# An antibody Fv against a thiamine-binding protein domain-containing protein

The target is a thiamine-binding protein domain-containing protein from Schaalia cardiffensis.

Target sequence: MLLAFAVAPTTTSSAEGAVTSAVARAVKIVRESGLPYETTSMFTTIEGEWDEVMSVVKAATDAVAEVSPRVSLVMKADIRAGRSDEMHGKLERLESAIAELG

Starting binder, with heavy (HC) and light (LC) chains each numbered sequentially: VH: EVQLLESGGGLVQPGGSLRLSCAASGFISNIHIMAWVRQAPGKGLEWVSRIRSLIGSTHYADSVKGRFTISRDNSKNTLYLQMNSLRAEDTAVYYCAGAENEVDPDGLRARPARLAHWGQGTLVTVSS VL: DIQMTQSPSSLSASVGDRVTITCRASQSINDYLAWYQQKPGKAPKLLIYKASTLQTGVPSRFSGSGSGTEFSLTISGLQPDDFATYYCQQYSSSPYTFGQGTKVEIK

Folding the sequences together gives this model.
Amino acid sequence: MLLAFAVAPTTTSSAEGAVTSAVARAVKIVRESGLPYETTSMFTTIEGEWDEVMSVVKAATDAVAEVSPRVSLVMKADIRAGRSDEMHGKLERLESAIAELG
Amino acid sequence: EVQLLESGGGLVQPGGSLRLSCAASGFISNIHIMAWVRQAPGKGLEWVSRIRSLIGSTHYADSVKGRFTISRDNSKNTLYLQMNSLRAEDTAVYYCAGAENEVDPDGLRARPARLAHWGQGTLVTVSS
Amino acid sequence: DIQMTQSPSSLSASVGDRVTITCRASQSINDYLAWYQQKPGKAPKLLIYKASTLQTGVPSRFSGSGSGTEFSLTISGLQPDDFATYYCQQYSSSPYTFGQGTKVEIK
Repeated sequence: MLLAFAVAPTTTSSAEGAVTSAVARAVKIVRESGLPYETTSMFTTIEGEWDEVMSVVKAATDAVAEVSPRVSLVMKADIRAGRSDEMHGKLERLESAIAELG
Repeated sequence: EVQLLESGGGLVQPGGSLRLSCAASGFISNIHIMAWVRQAPGKGLEWVSRIRSLIGSTHYADSVKGRFTISRDNSKNTLYLQMNSLRAEDTAVYYCAGAENEVDPDGLRARPARLAHWGQGTLVTVSS
Repeated sequence: DIQMTQSPSSLSASVGDRVTITCRASQSINDYLAWYQQKPGKAPKLLIYKASTLQTGVPSRFSGSGSGTEFSLTISGLQPDDFATYYCQQYSSSPYTFGQGTKVEIK
């Protein structure tokens, strides 16, 4: 499955250094998961099995929750049986279709 | 550099059990997937199982599912393969392998891992 | 599971020859293909990943090409050290299946 997610503190009384450290820890969790990922300006997209993906999202959310009593989590999943590498395959198919429009 | 060393191979009867170990050492921070790959005498390479280092999720080849269990001890940097209900067709050299993620220079994208690191293998013989 | 089919199963060649080994996937694997070299009694050694990227320390006489379902490994100017068995592997989806192998023998 593909999952795009964004996690952020909505209210914090913590020092800016503690917030930056918690966000960095959340990013490190994604990078160390062993799952394929791509980070854009608004979202991080990860690809894996349901339980793999959700365990990473939970760990990232918990890292932000350490410095904020309220956390915003937004997710969108694309779930397709028997498919892999959809993150990069979707982009390739789109670029090919654009090129064909000539 | 990464070093992988398998142990625990030997002779076992059909229906028996054996536990393989793989000790990992050196620069292992980039090894996010550990795997077992086997090779029967005179045959090709066969994927057996893998585990993801951080999240602990596992995958098994259909030929071993329900009989083999992959696990790890991160405090000892050791990978295990518990093999139960062994059959003659499980006779093989078992390799431990480590996979590196390919991370773009800006750190914003990682692609599927490749098996860059291999141990020497340990022989498992299943016969009466 | 994705089936990987190598061709040929064996070949005979002389030092200095150019040899090409092919690998076909049963469905698209984009460029997530690796090539391994294995000598008798030794572990496999990664040569190429992402279809065409040389692993560090691998001689430039090895090259890979292809994407999607069809791939090749080429050895330009075969050396005595290159007589071995070569395997392709897809790492697009688990299980990460191998081809059957290609034995490169001295003529």

All structures and binding effects described here are computed predictions, not experimental findings.

## Trial 1. HC p.Arg52Lys

HC Arg52, in CDR-H2, lies against target Leu35 and Glu52, forming a salt bridge with the latter and a hydrogen bond to the Gly34 backbone. When lysine is introduced, predicted binding improves greatly, and the variant becomes the parent sequence.

Lysine keeps the packing and salt bridge but gives up the hydrogen bond. HC Ile33 takes over from HC His32 against target Gly34, and HC Leu54 moves from target Ser33 to Ile29. The slimmer cation may let its neighbours settle more favourably.

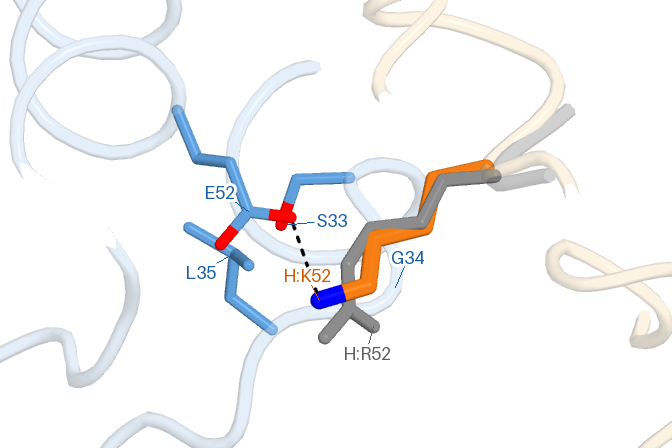
HC p.Arg52Lys, with the old side chain in gray, the new in orange, and target Ser33, Gly34, Leu35 and Glu52 in blue. Each close-up shows one of several predicted models, with close polar atoms joined by dashes; some don't hold up in repeat predictions, and the text doesn't count them.

## Trial 2. HC p.Ser53Leu

HC Ser53, in CDR-H2, has no lasting contact with the target. With leucine in its place, predicted affinity rises, and the replacement is carried forward.

Leucine finds no stable partner either, and HC Ile55 loses its contact with target Leu35. The contacts do not explain the gain.

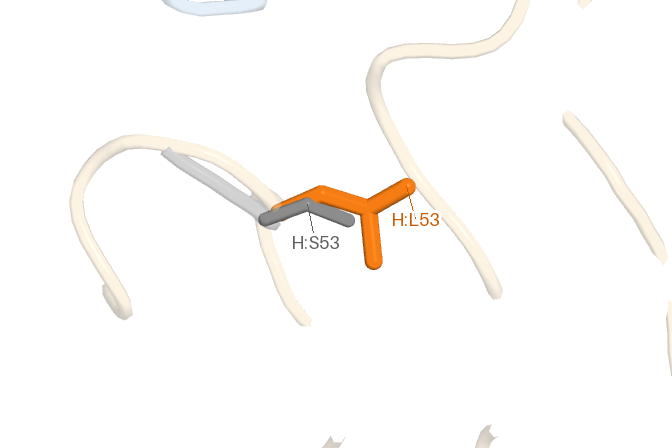
HC p.Ser53Leu, with no target residue near enough to show.

## Trial 3. LC p.Gln27Tyr

LC Gln27, in CDR-L1, does not consistently reach the target. The tyrosine variant is predicted to bind about as well as the parent sequence, which is retained.

Tyrosine only grazes target Arg83, probably too lightly to matter.

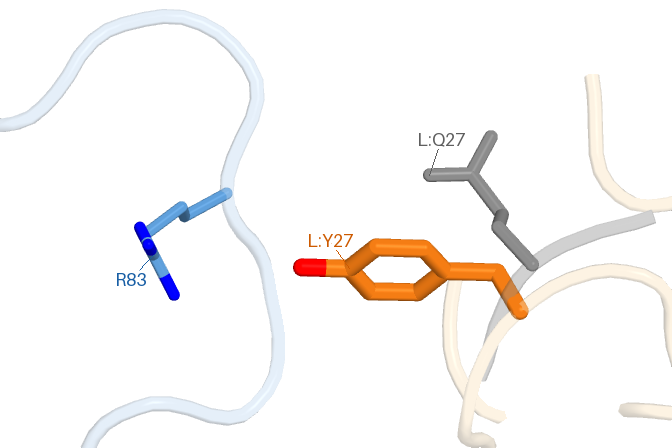
LC p.Gln27Tyr beside target Arg83.

## Trial 4. LC p.Gln27Trp

What is modelled here is tryptophan in place of the same unengaged LC Gln27, and it appears to leave binding essentially unaffected. The parent sequence stands.

Even this larger ring makes no persistent contact, suggesting a position on the margin of the interface.

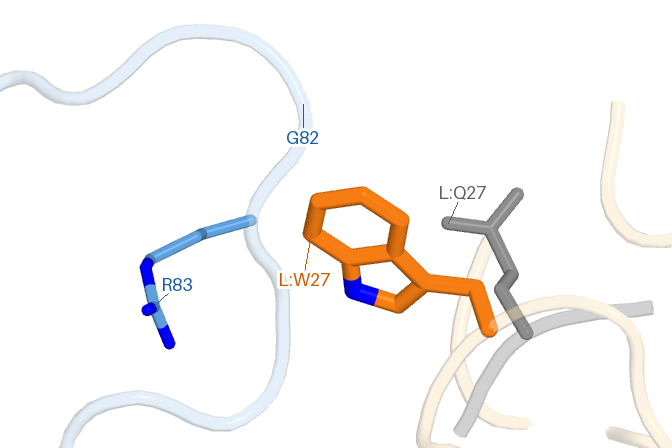
LC p.Gln27Trp with target Gly82 and Arg83.

## Trial 5. LC p.Tyr32Pro

In the parent sequence, LC Tyr32 of CDR-L1 just brushes target His88. The binder with proline is a comparable predicted hit and is not adopted.

Proline rests against target Asp85, LC Asn30 hydrogen-bonds to that residue's backbone, and HC Arg111 meets target His88. However, LC Asp31 comes close to target Asp85, and repulsion between the carboxylates may cancel these gains.

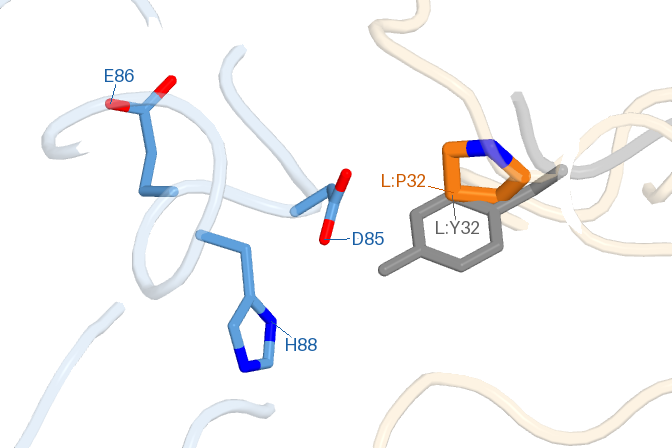
LC p.Tyr32Pro with target Asp85, Glu86 and His88.

## Trial 6. HC p.Pro112Ile

HC Pro112, in CDR-H3, sits against target Pro36. One would expect the isoleucine variant to bind more weakly than the parent sequence, and it is set aside.

Isoleucine still contacts target Pro36, but the backbone hydrogen bond from HC Gly107 to target Tyr37 disappears. Proline's ring restricts the main chain and may hold the loop in register with the target strand.

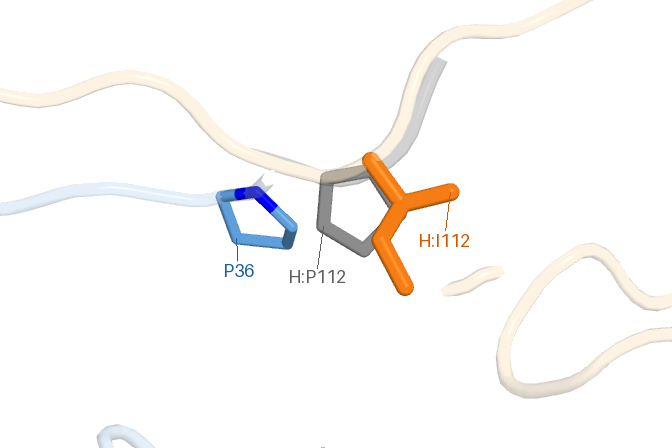
HC p.Pro112Ile beside target Pro36.

## Trial 7. HC p.Ile55Asn/HC p.Pro112Met/LC p.Gln27Tyr

HC Ile55 of CDR-H2 contacts target Glu52, HC Pro112 contacts target Pro36, and LC Gln27 has no regular partner. When all three replacements enter the parent sequence, predicted binding is greatly weakened, and none is kept.

The variant cannot be placed reliably on the target, so its contacts are unknown. The LC replacement is neutral alone, which points toward the HC changes without distinguishing between them.

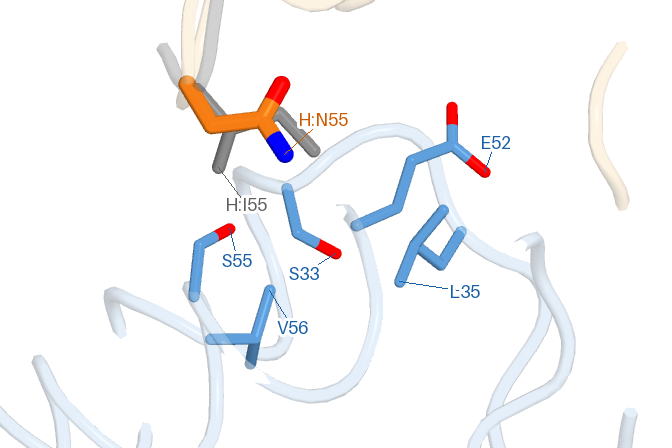
HC p.Ile55Asn, superimposed on the parent sequence's pose, with target Ser33, Leu35, Glu52, Ser55 and Val56.

## Trial 8. HC p.Arg109Trp

HC Arg109, in CDR-H3, lies along target Glu38 and hydrogen-bonds to target His88. With tryptophan here, computed affinity falls, so arginine stays.

The indole preserves the packing but not the bond to target His88, and HC Gly107 again loses its bond to target Tyr37. A flexible, positive hydrogen-bond donor probably suits this acidic, polar patch better than a rigid ring.

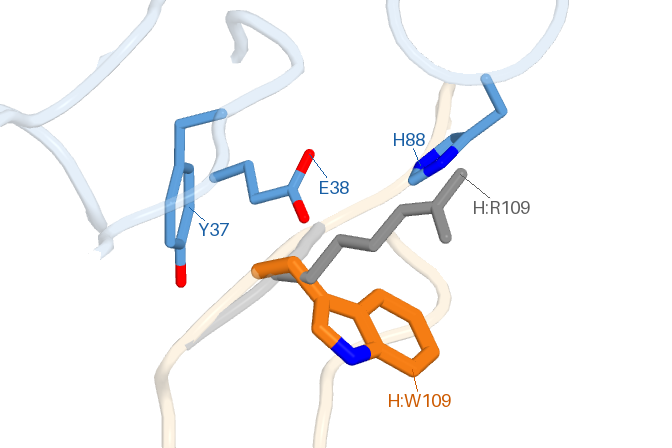
HC p.Arg109Trp with target Tyr37, Glu38 and His88.

## Trial 9. HC p.Lys52Asn

HC Lys52 extends across target Leu35 to pair with target Glu52. For the asparagine variant, the modelled interface binds far worse, and the parent sequence is retained.

Asparagine loses these interactions and instead hydrogen-bonds to the backbone of target Ser33. Neighbouring contacts reshuffle, with HC Ile33 leaving target Gly34 and HC Leu54 returning from target Ile29 to Ser33. The side chain is probably too short to span the site.

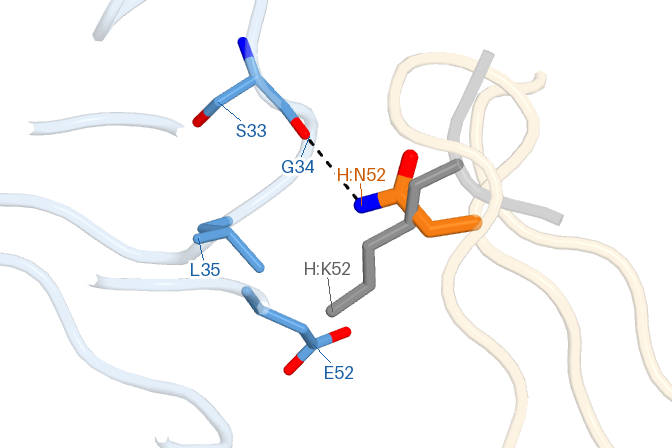
HC p.Lys52Asn with target Ser33, Gly34, Leu35 and Glu52.

## Trial 10. LC p.Ser93Asn

LC Ser93, in CDR-L3, makes glancing contact with target Ser84. Asparagine is modelled in its place and appears to leave binding much the same, so it is not carried forward.

The amide lies against target Ser84 and hydrogen-bonds to it. Such a bond may merely repay the cost of displacing water.

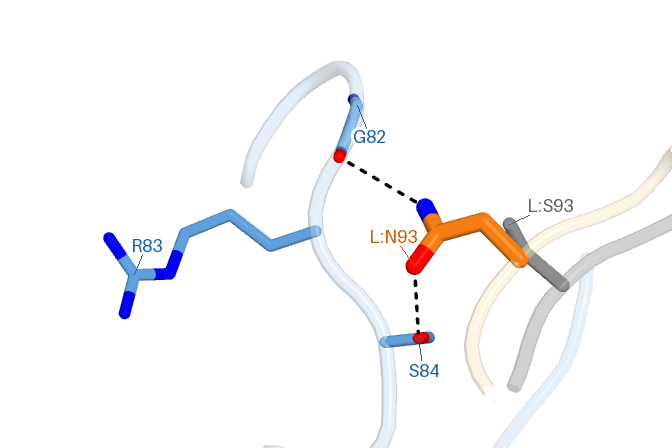
LC p.Ser93Asn with target Gly82, Arg83 and Ser84.

## Trial 11. HC p.Leu54Phe/LC p.Tyr32Trp/LC p.Ser93Ala

HC Leu54 of CDR-H2 nestles against Ile29 and Glu32 on a target helix, while LC Tyr32 and LC Ser93 skim target His88 and Ser84, respectively. The binder with all three replacements is a much weaker predicted hit and is discarded.

LC Trp32 gains packing against target His88 and LC Ala93 stays marginal, but HC Phe54 scarcely reaches target Glu32. Despite some new contacts elsewhere, target Glu52 loses its salt bridge with HC Arg50 and its packing with HC Lys52, and HC Gly107 releases target Tyr37. The phenyl ring may fit the helix poorly, although no replacement is isolated here.

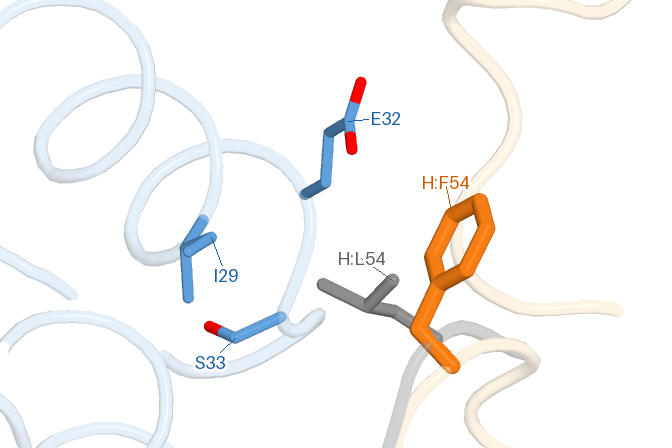
HC p.Leu54Phe with target Ile29, Glu32 and Ser33.

## Trial 12. LC p.Gln27Asp

LC Gln27 still lacks a stable partner. One would expect the aspartate variant to bind about as tightly as the parent sequence, which stays in place.

The carboxylate forms no lasting pair with nearby target Arg83. Charge seems to matter as little here as aromatic bulk.

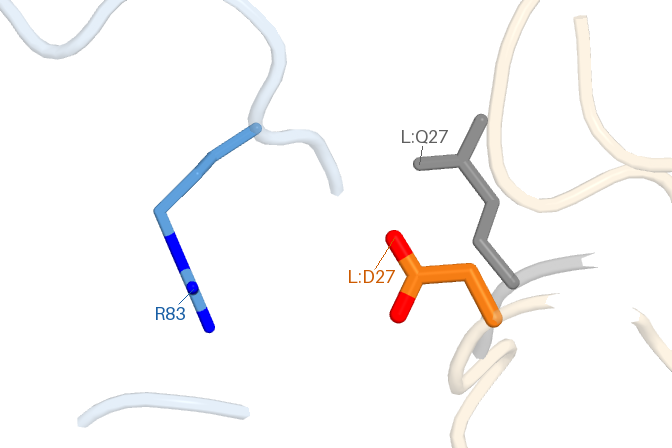
LC p.Gln27Asp with target Arg83.

## Trial 13. HC p.Pro112Phe

HC Pro112 rests on target Pro36. When phenylalanine is introduced, predicted binding is weakened, and proline is kept.

The ring covers target Gly34, Leu35 and Pro36, yet the bond from HC Gly107 to target Tyr37 is lost, as with isoleucine. Broader packing apparently cannot substitute for the loop shape that proline supports.

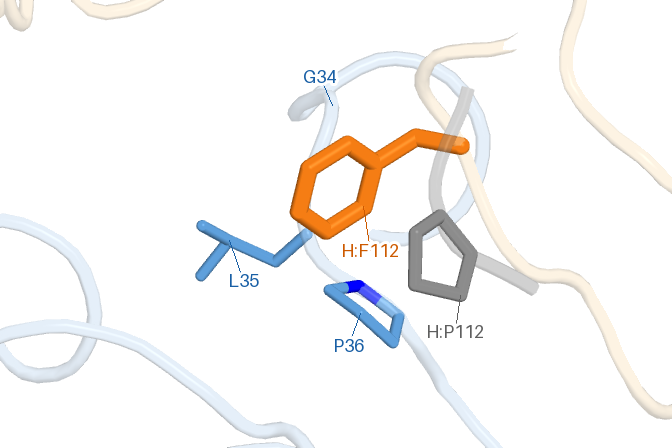
HC p.Pro112Phe with target Gly34, Leu35 and Pro36.

## Trial 14. HC p.Ala110Leu

HC Ala110, in CDR-H3, fits against target Tyr37, and their backbones are hydrogen-bonded. With leucine here, predicted affinity falls sharply, and the variant is dropped.

No dependable binding arrangement emerges. Backbone pairing requires close approach, which the larger side chain plausibly obstructs.

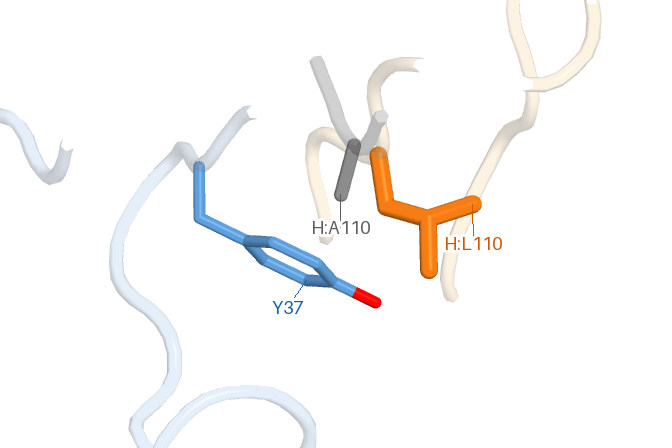
HC p.Ala110Leu with target Tyr37.

## Trial 15. HC p.Arg50Ser

HC Arg50, in CDR-H2, forms a salt bridge with target Glu52. For the serine variant, the modelled interface binds much as before, and the parent sequence is unchanged.

Serine has no lasting target contact, while HC Lys52 adds packing against target Gly34. The lost bridge seems dispensable, perhaps because that lysine already pairs with the same carboxylate.

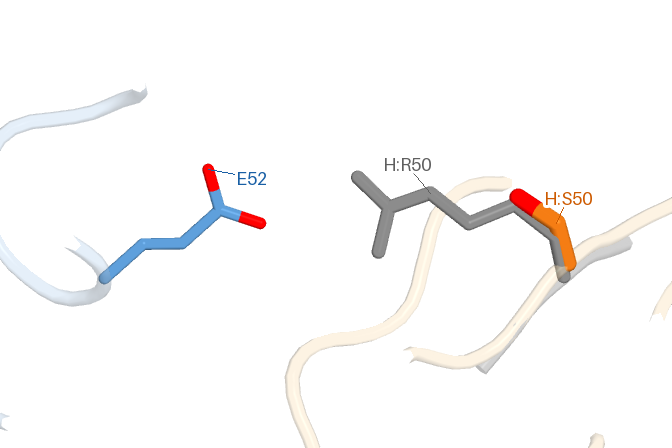
HC p.Arg50Ser with target Glu52.

## Trial 16. HC p.Arg50Tyr

Tyrosine is modelled in place of the same HC Arg50 that pairs with target Glu52, and it appears to impair binding. Arginine remains.

Tyrosine does not engage the target, while HC Lys52, Leu54 and Ile55 pick up contacts with target Gly34, Ser33 and Leu35, respectively. Since serine also removes the bridge without evident cost, the likelier cause is that the ring disturbs the seating of CDR-H2.

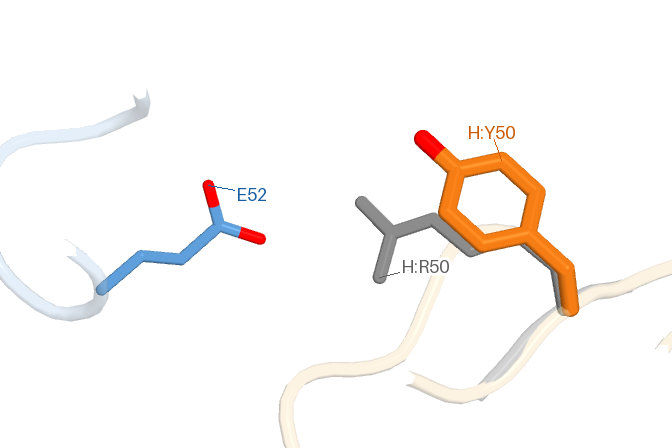
HC p.Arg50Tyr with target Glu52.

## Trial 17. HC p.Lys52Tyr/HC p.Ser57His/LC p.Ser92Leu

HC Lys52 contacts target Leu35 and pairs with target Glu52, which HC Ser57 of CDR-H2 also touches and hydrogen-bonds. LC Ser92, in CDR-L3, hardly reaches target Ser84. One would expect the triple variant to bind more tightly than the parent sequence, and all three replacements are kept.

HC Tyr52 forgoes the salt bridge but spreads over target Gly34, Leu35 and Glu52. HC His57 lies against target Asp51, Glu52 and Ser55, hydrogen-bonding to Ser55 and the Asp51 backbone. LC Leu92 settles on target Ser84, and HC His32 gains a bond to the backbone of target Glu32. Wider coverage may explain the gain, but no single replacement can be credited.

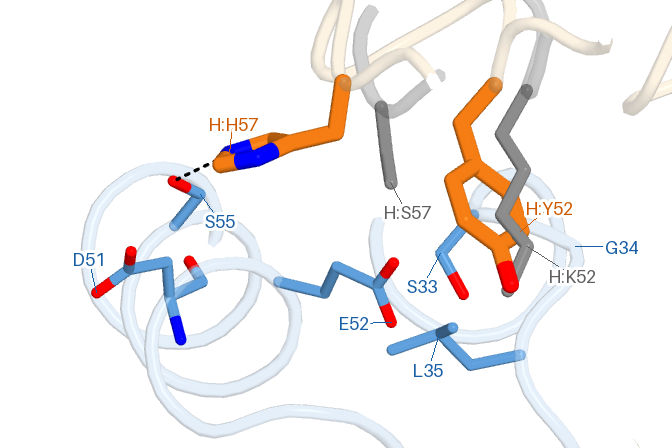
HC p.Lys52Tyr/HC p.Ser57His with target Ser33, Gly34, Leu35, Asp51, Glu52 and Ser55.

## The resulting design

The best design carries HC p.Arg52Tyr/HC p.Ser53Leu/HC p.Ser57His/LC p.Ser92Leu. It is predicted to bind far better than the starting binder, through a confidently modelled interface.

Final sequence: VH: EVQLLESGGGLVQPGGSLRLSCAASGFISNIHIMAWVRQAPGKGLEWVSRIYLLIGHTHYADSVKGRFTISRDNSKNTLYLQMNSLRAEDTAVYYCAGAENEVDPDGLRARPARLAHWGQGTLVTVSS VL: DIQMTQSPSSLSASVGDRVTITCRASQSINDYLAWYQQKPGKAPKLLIYKASTLQTGVPSRFSGSGSGTEFSLTISGLQPDDFATYYCQQYLSSPYTFGQGTKVEIK

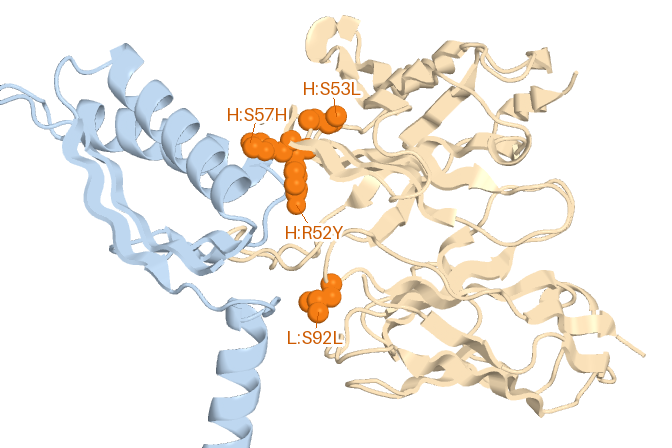
The final complex, with the target in pale blue, the binder in pale orange, and side chains that differ from the start as orange spheres.

## What this target wants from a binder

The predictions favour a CDR-H3 whose backbone, at HC Gly107, Leu108 and Ala110, pairs with the target strand from Tyr37 to Thr39. This appears to call for a small side chain at HC 110, proline at HC 112 and a long polar donor such as arginine at HC 109. Bulky hydrophobic replacements at these three positions are disfavoured, even when they add packing.

In CDR-H2, the predictions favour a side chain at HC 52 that reaches target Leu35 and Glu52. Lysine outperforms arginine, asparagine fares poorly, and tyrosine serves at least alongside HC His57 and LC Leu92, so positive charge may not be essential. The best design has aliphatic residues at HC 53 to 55 and a hydrogen-bonding ring at HC 57. HC 50 accepts arginine or serine, but tyrosine is best avoided.

The LC contacts around target Ser84 and Asp85 seem more permissive: the single replacements tried at LC 27, 32 and 93 leave predicted binding about the same.